The target is a flavodoxin from Bacteroidales.

Target sequence: MASLMTIVSLSSCGSSSKEKVTSEETTPSKTIVCYFSATGTTAEAAERIAEKTGGVLYEIKPEVAYTDADLDWTDKESRSSLEMQDPEARTAIGGELPDLTQYEVVFIGYPNWWNTHPTIINTFIESTDLEGKTIVPFMTSGGSTIDNSVQKLHEQYPSLNIHDGILMNHVTDSELETLLTSLD

Starting binder sequence: SEAVERVIEDLRPVQRHFGLSEAEFQELLRRLRAAAARRIGSTSGPFEWLDSDDGAEFVRDVVQEFLVKR

This is the structural model for those sequences.
């Protein structure tokens, strides 16, 4: 695939021996920032975390993109409304899933849907190897805390090491740095 | 304010679609106003931002949380 990310990761632009030690201009990161973003807000939060951690970004993309009608929460028959009413819903992910072998810390980001995580997050967790990783949820929301979604993730995946996470809206750099320090 | 009244009117279809009694709807409005006051640190406003895209996302999150918990 000729994505610009692939070109950058192969970059020899600098073809310097430093790049042979890392997949980019630095050493291989132990952090990956995985996120689903319907409108871009969560993507901006993910980019901020990646900048602070040096983490690699991975977008969790639905196989079928959401349209505006699909995102209309006031319509209880919209795609997103139906997904969130069905505890067994598992939204399909398009493209390749990431190989998590090298990563020790996995951020998983999502918008707040119905006071919890979207079901595509369940698909991602169930389709990747997260055992033994430190999993750090992050959420974007204008009006809710992350606590309920983290509680549900603990209930759904009790064998995984799921951190308390962070609500990214209005978070200060100091608050974010405090979270990052607490991870190790 | 006019922004708050517009939000209330925009929520009447939500009240009907999700089957909220008038008492439940008034409780939702009370929680929405309290949450808005906490966000801006003022009970008297300004609340014009509620009539914006950022305000719409805020209202969505508060209303969805209420609907899940009722």
């Amino acid at each position: 695939m000729a994505s610009l990310m692939t070109i950058v990761s192969l970059s020899s632009c600098g073809s310097s021996s430093k790049e042979k030690v890392t997949s980019e201009e630095t050493t291989p990161s132990k952090t990956i920032v995985c996120y689903f973003s319907a409108t871009g807000t969560t993507a901006e939060a993910a980019e901020r975390i990646a900048e602070k951690t040096g983490g690699v970004l991975y977008e969790i993309k639905p196989e079928v993109a959401y349209t505006d009608a699909d995102l209309d929460w006031t319509d209880k028959e919209s795609r997103s409304s139906l997904e969130m009413q069905d505890p067994e819903a598992r939204t399909a992910i398009g493209g390749e899933l990431p190989d998590l072998t090298q990563y020790e810390v996995v951020f998983i980001g999502y918008p707040n849907w119905w006071n919890t995580h979207p079901t595509i997050i369940n698909t991602f967790i169930e389709s990747t190897d997260l055992e033994g990783k430190t999993i750090v949820p992050f959420m974007t929301s204008g009006g809710s805390t992350i606590d309920n979604s983290v509680q549900k993730l603990h209930e759904q995946y009790p064998s995984l090491n799921i951190h308390d996470g962070i609500l990214m809206n209005h978070v200060t750099d100091s608050e974010l740095e405090t979270l990052l320090t607490s991870l190790d | 304010s006019e922004a708050v009244e517009r939000v209330i009117e925009d929520l009447r279809p939500v009240q009907r679609h999700f089957g909220l009694s008038e008492a439940e709807f008034q409780e939702l409005l009370r929680r929405l106003r309290a949450a808005a006051a906490r966000r801006i640190g003022s009970t008297s406003g300004p609340f014009e931002w509620l009539d914006s895209d950022d305000g719409a996302e805020f209202v969505r999150d508060v209303v969805q949380e209420f609907l899940v918990k009722r």

All structures and binding effects described here are computed predictions, and none should be taken as an experimental result.

The first candidate, F58L/R60I, is expected to be a much weaker binder than the starting design. Both edits lie in the binder's fourth helix. L58 keeps the phenylalanine's contact with target G143 and adds G142, while I60 rests against target W73 as the arginine did. Nearby, binder D61 no longer lies against G143, but these modest changes do not readily explain so large a loss.

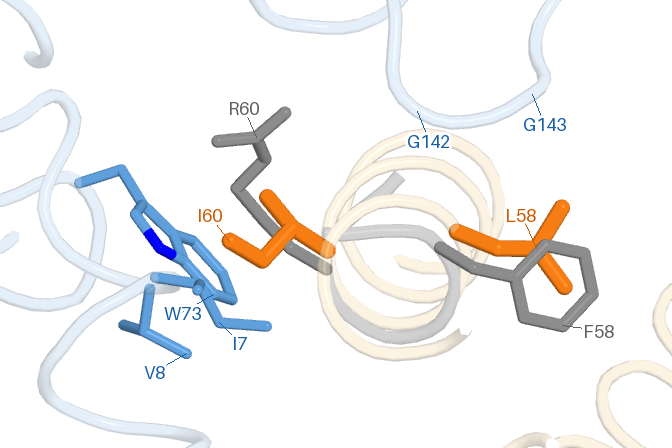
R60I and F58L near target W73, G142 and G143, with the old binder laid onto the new pose, old side chains in gray, new ones in orange and target residues in blue. Dashes in these pictures mark polar contacts in a single prediction; the text follows the consensus of the predictions, so the two can differ.

D61L is also expected to give a much weaker binder. In the parent, the best design so far, this helix 4 aspartate hydrogen bonds to target N112 and S141 and to the backbone of G142 and G143. Leucine is similar in size but cannot accept hydrogen bonds, and the candidate cannot be placed reliably on the target. The loop probably needs a polar partner for its backbone NH groups.

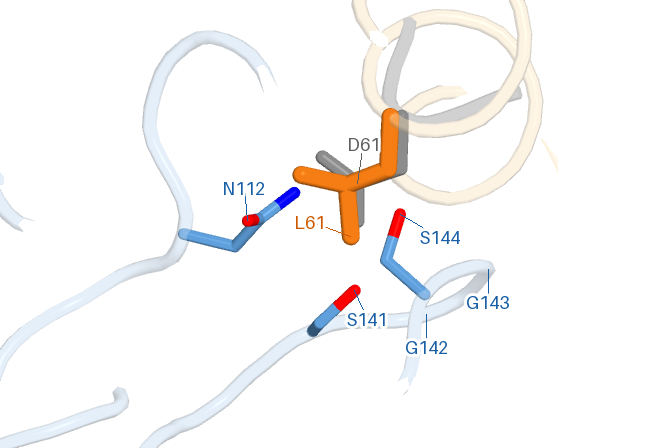
D61L laid onto the parent's pose, beside target N112 and S141 to S144.

With F18M/R60N, the prediction is a weaker binder. F18, in helix 1, lies against target K76 and W114, whereas methionine touches T74 instead. N60 stays against target W73 and adds a hydrogen bond to it. That bond may not compensate for the lost aromatic contacts, although the two effects cannot be separated.

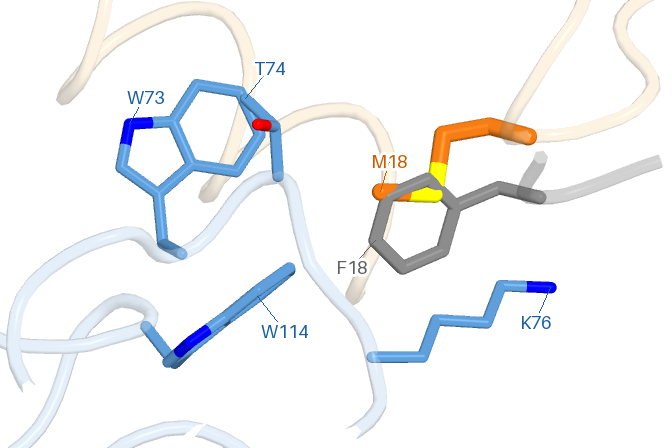
F18M among target W73, T74, K76 and W114.

R60G/L67F is expected to bind much more weakly. In helix 4, F67 preserves the leucine's contact with target W114, but G60 only grazes W73. Glycine both removes the side chain that covered this tryptophan and tends to destabilize helices, which could account for the loss, though the bulkier F67 may contribute.

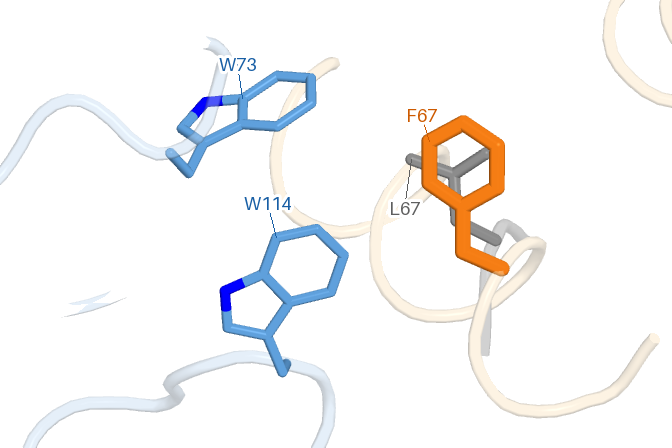
L67F with target W73 and W114.

A much weaker binder is likewise predicted for R39K/V68A. Position 39, in helix 2, only brushes target G142 and H170 with either side chain, while shortening V68 in helix 4 removes its contact with target W114. Binder H17 and D61 gain contact with target D75 and G142, respectively. D61 also loses its hydrogen bond to S141 and its contact with G143, and binder E65 loses its bond to S144.

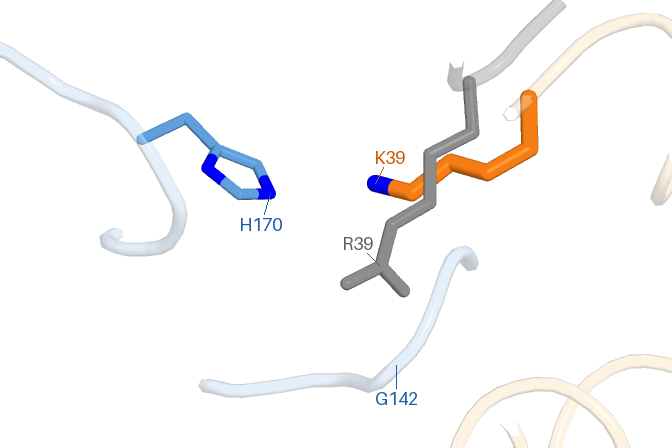
R39K near target G142 and H170.

The candidate carrying V68A alone is expected to be a much weaker binder too, so this edit suffices for a loss like the preceding one. Alanine hardly reaches target W114, suggesting that valine's branched, nonpolar side chain is needed to cover the edge of this hydrophobic patch.

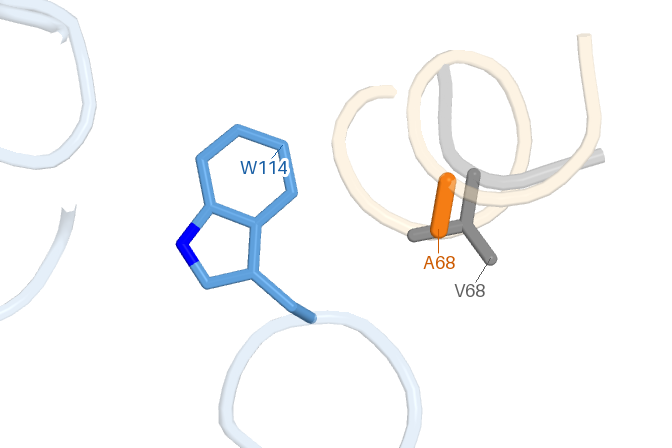
V68A beside target W114.

For R60F/E65H, the expectation is a much weaker binder. In the parent, R60 rests on target W73, and E65, also in helix 4, touches target N115 and hydrogen bonds to S144. The candidate has no dependable bound arrangement, so its new contacts are unknown. Histidine may be a poor substitute for the flexible carboxylate, or phenylalanine may fit badly beside W73.

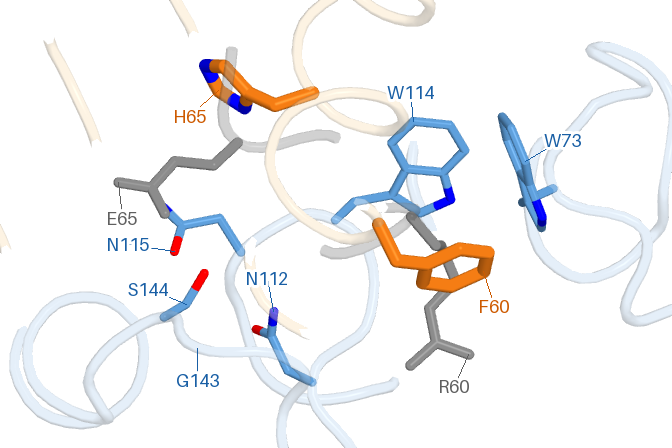
E65H and R60F with target W73, N112, W114, N115, G143 and S144.

Q64Y/E65T is expected to make a much weaker binder. The parent's Q64 lies against both target tryptophans, W73 and W114, and hydrogen bonds to the W114 backbone. Tyrosine is bulkier and lacks the amide, while threonine is probably too short to reach S144 as E65 does. No reliable complex emerges, and either edit could be responsible.

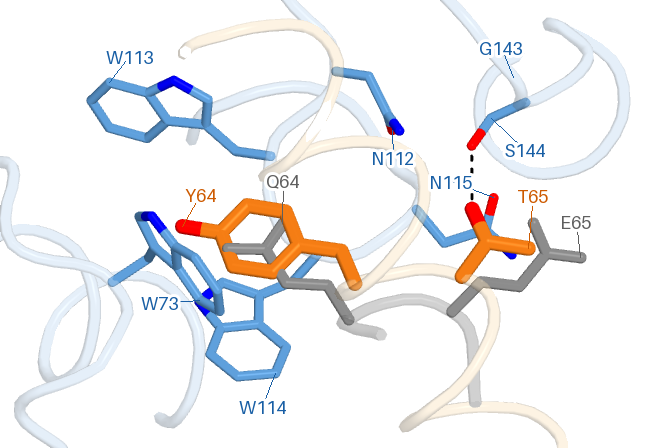
Q64Y and E65T with target W73, N112 to N115, G143 and S144.

F18L/E65M, too, yields what is predicted to be a much weaker binder. L18 retains target K76 but loses W114, and M65 touches S144 without the hydrogen bond or the N115 contact. Binder V14, in helix 1, also leaves target W73, and D61 loses its bond to N112. Both the nonpolar and the polar parts of the interface therefore appear to loosen.

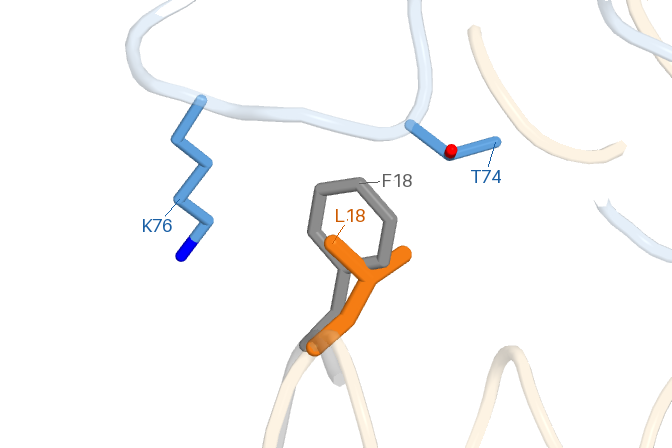
F18L near target T74 and K76, with the old binder laid onto the new pose.

V62F is expected to be a stronger binder and becomes the parent. In helix 4, V62 only skims target G143, and F62 has no consistent target contact, so the benefit is presumably indirect. D61 gains contact with target G142 and a hydrogen bond to the S144 backbone, while giving up its S141 bond and its contact with G143. H17 meets D75, and E65 loses its bond to S144. Most of these shifts also accompany R39K/V68A, so they do not by themselves explain the gain.

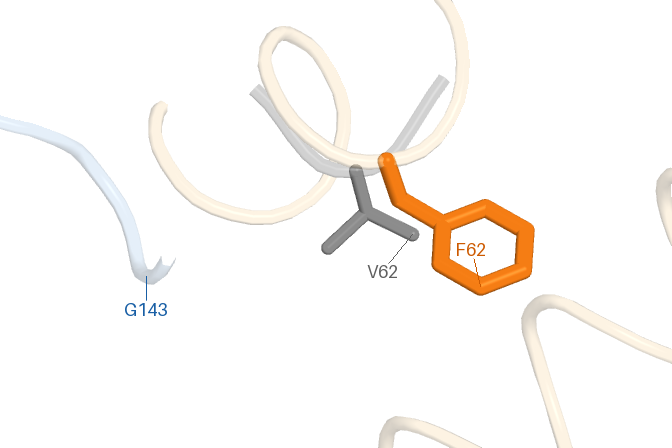
V62F near target G143.

On this parent, F58I is expected to produce a much weaker binder. I58 sits against target G142, which F58 now only brushes, but the binder shifts on the target. F18 gains W73 and E65 bonds to S144, whereas V14 loses W73 and T74 and H17 loses D75. Together with the earlier leucine candidate, this suggests that the ring at 58 helps position the helices.

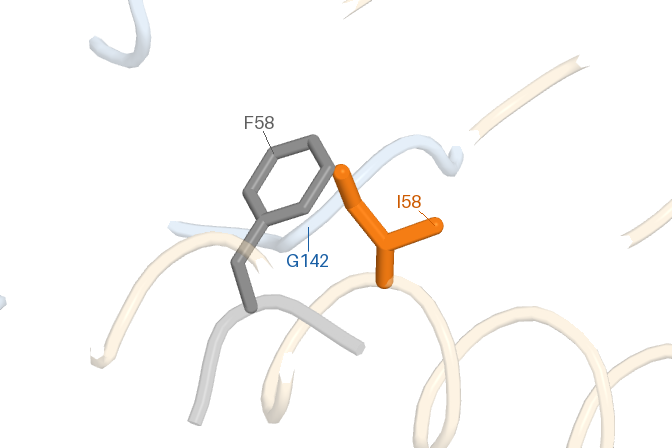
F58I beside target G142, with the old binder laid onto the new pose.

The prediction for S52T/E57L is a stronger binder, and both edits are carried forward. Position 52, in a binder loop, has no lasting target contact before or after, and position 57, in helix 4, remains only marginally in touch with target G142. The one new interaction is a hydrogen bond from binder R60 to the target's N112 backbone. Removing a charge at 57 might help the helix settle, but neither edit is tested alone.

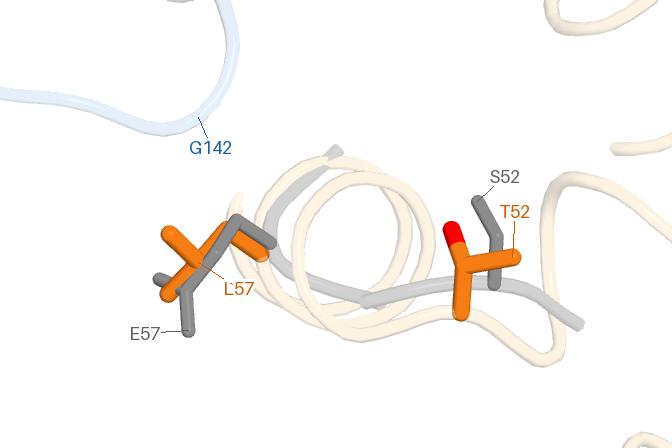
E57L and S52T, with target G142.

H17S/R60H is expected to be a stronger binder than that parent and replaces it. In helix 1, S17 exchanges the histidine's contacts with target D75 and K76 for a hydrogen bond to the K76 backbone, which suits a short hydroxyl side chain. H60 keeps W73 but gives up the arginine's bond to N112, and V68 regains a contact with W114 that had lapsed. The gain belongs to the pair and cannot be assigned to either edit.

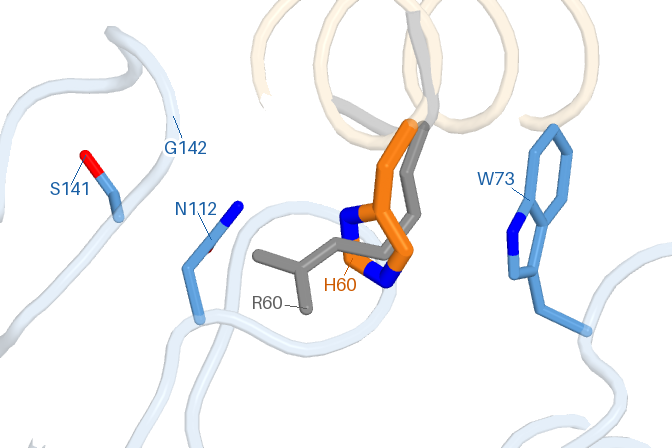
R60H with target W73, N112, S141 and G142.

R39N/D61N is expected to leave a much weaker binder. R39 has only a faint contact with target H170, whereas D61 now hydrogen bonds to target N112 and S144 and to the backbone from G142 to S144. The candidate finds no trustworthy placement. Asparagine keeps the shape of aspartate but loses the charge and swaps an acceptor for a donor, making D61N the likelier cause, in line with D61L.

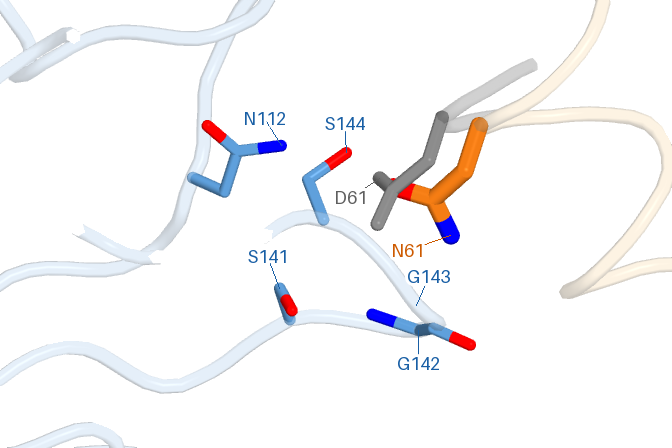
D61N with target N112 and S141 to S144.

R39K alone is expected to bind about as well as the parent and is not retained. Lysine keeps the positive charge and loses only the glancing contact with target H170, consistent with a peripheral role for this position.

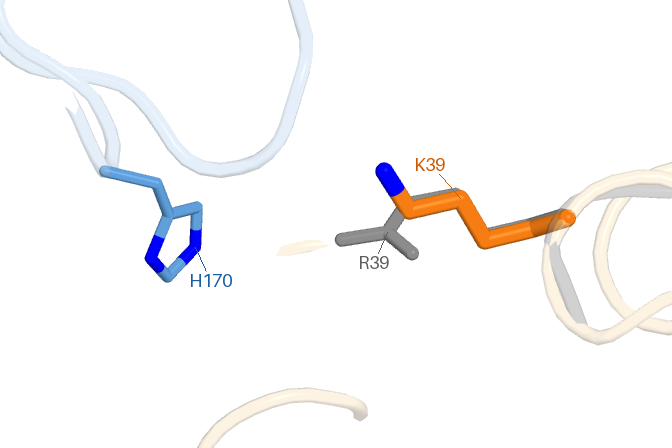
R39K near target H170.

With F18L/V63K, a much weaker binder is expected. The parent's F18 lies against target K76 and W114, and V63, in helix 4, against W73. The candidate's binding mode is uncertain, but the edits remove a ring and bring a charge to a nonpolar contact, either of which could disrupt the fit around the tryptophans.

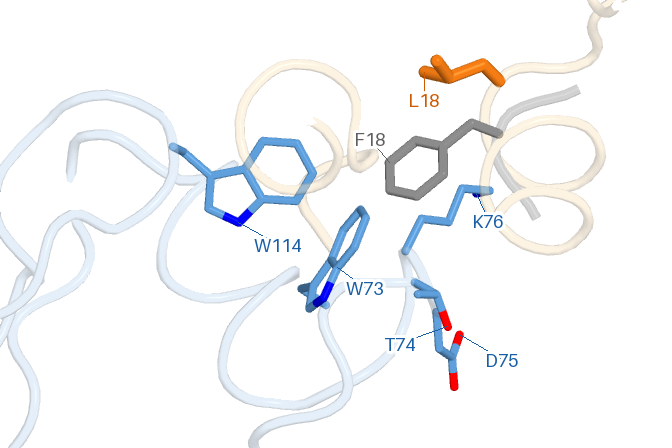
F18L laid onto the parent's pose, with target W73 to K76 and W114.

F18K/V63L is similarly predicted to be a much weaker binder, again without a reliable bound structure. Position 63 stays hydrophobic, though larger, while K18 would bring a positive charge close to target K76. Every candidate that replaces F18 fares worse, which points to a need for the ring, although each also carries another edit.

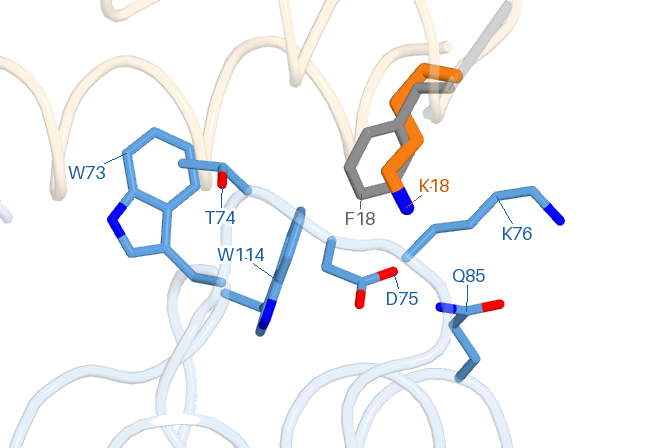
F18K laid onto the parent's pose, with target W73 to K76, Q85 and W114.

L57P/E65K is expected to be a much weaker binder. P57 still only brushes target G142, and K65 keeps N115 but loses the hydrogen bond to S144. Binder V59 loses contact with W73, and D61 no longer lies against S144. Proline may distort helix 4, and the charge reversal may disfavor a loop that accommodates carboxylates.

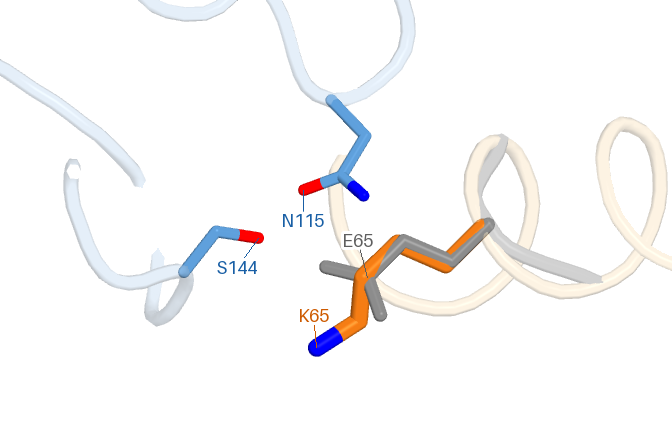
E65K beside target N115 and S144.

The best design overall carries H17S/S52T/E57L/R60H/V62F. It has a confidently modelled interface and is expected to be a much stronger binder than the starting design.

Final binder sequence: SEAVERVIEDLRPVQRSFGLSEAEFQELLRRLRAAAARRIGSTSGPFEWLDTDDGALFVHDFVQEFLVKR

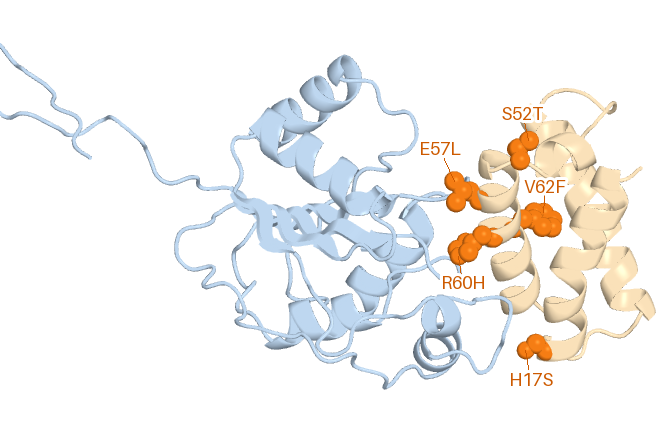
The final complex, with the target in pale blue, the binder in pale orange and side chains that differ from the start as orange spheres.

The predictions favor a binder that covers the target's two loop tryptophans while offering carboxylates to its S141 to S144 loop. Binder V14, V59, H60 and V63 meet W73, while F18, L67 and V68 meet W114, and the amide-bearing Q64 spans both and bonds to the W114 backbone. This surface appears to need mostly nonpolar side chains, including a ring at 18 and more bulk than alanine at 68. Aspartate at 61 is the main polar anchor, supported by glutamate at 65, and a serine at 17 can reach the target's K76 backbone.

Beside the interface, the predictions favor phenylalanine at both 58 and 62, probably for indirect reasons, and tolerate lysine at 39. The clearest edits to avoid are D61L, V68A and F58I, each unfavorable on its own. Paired edits also argue, less conclusively, against replacing F18, Q64 or E65, placing lysine at 63, or introducing glycine or proline into helix 4.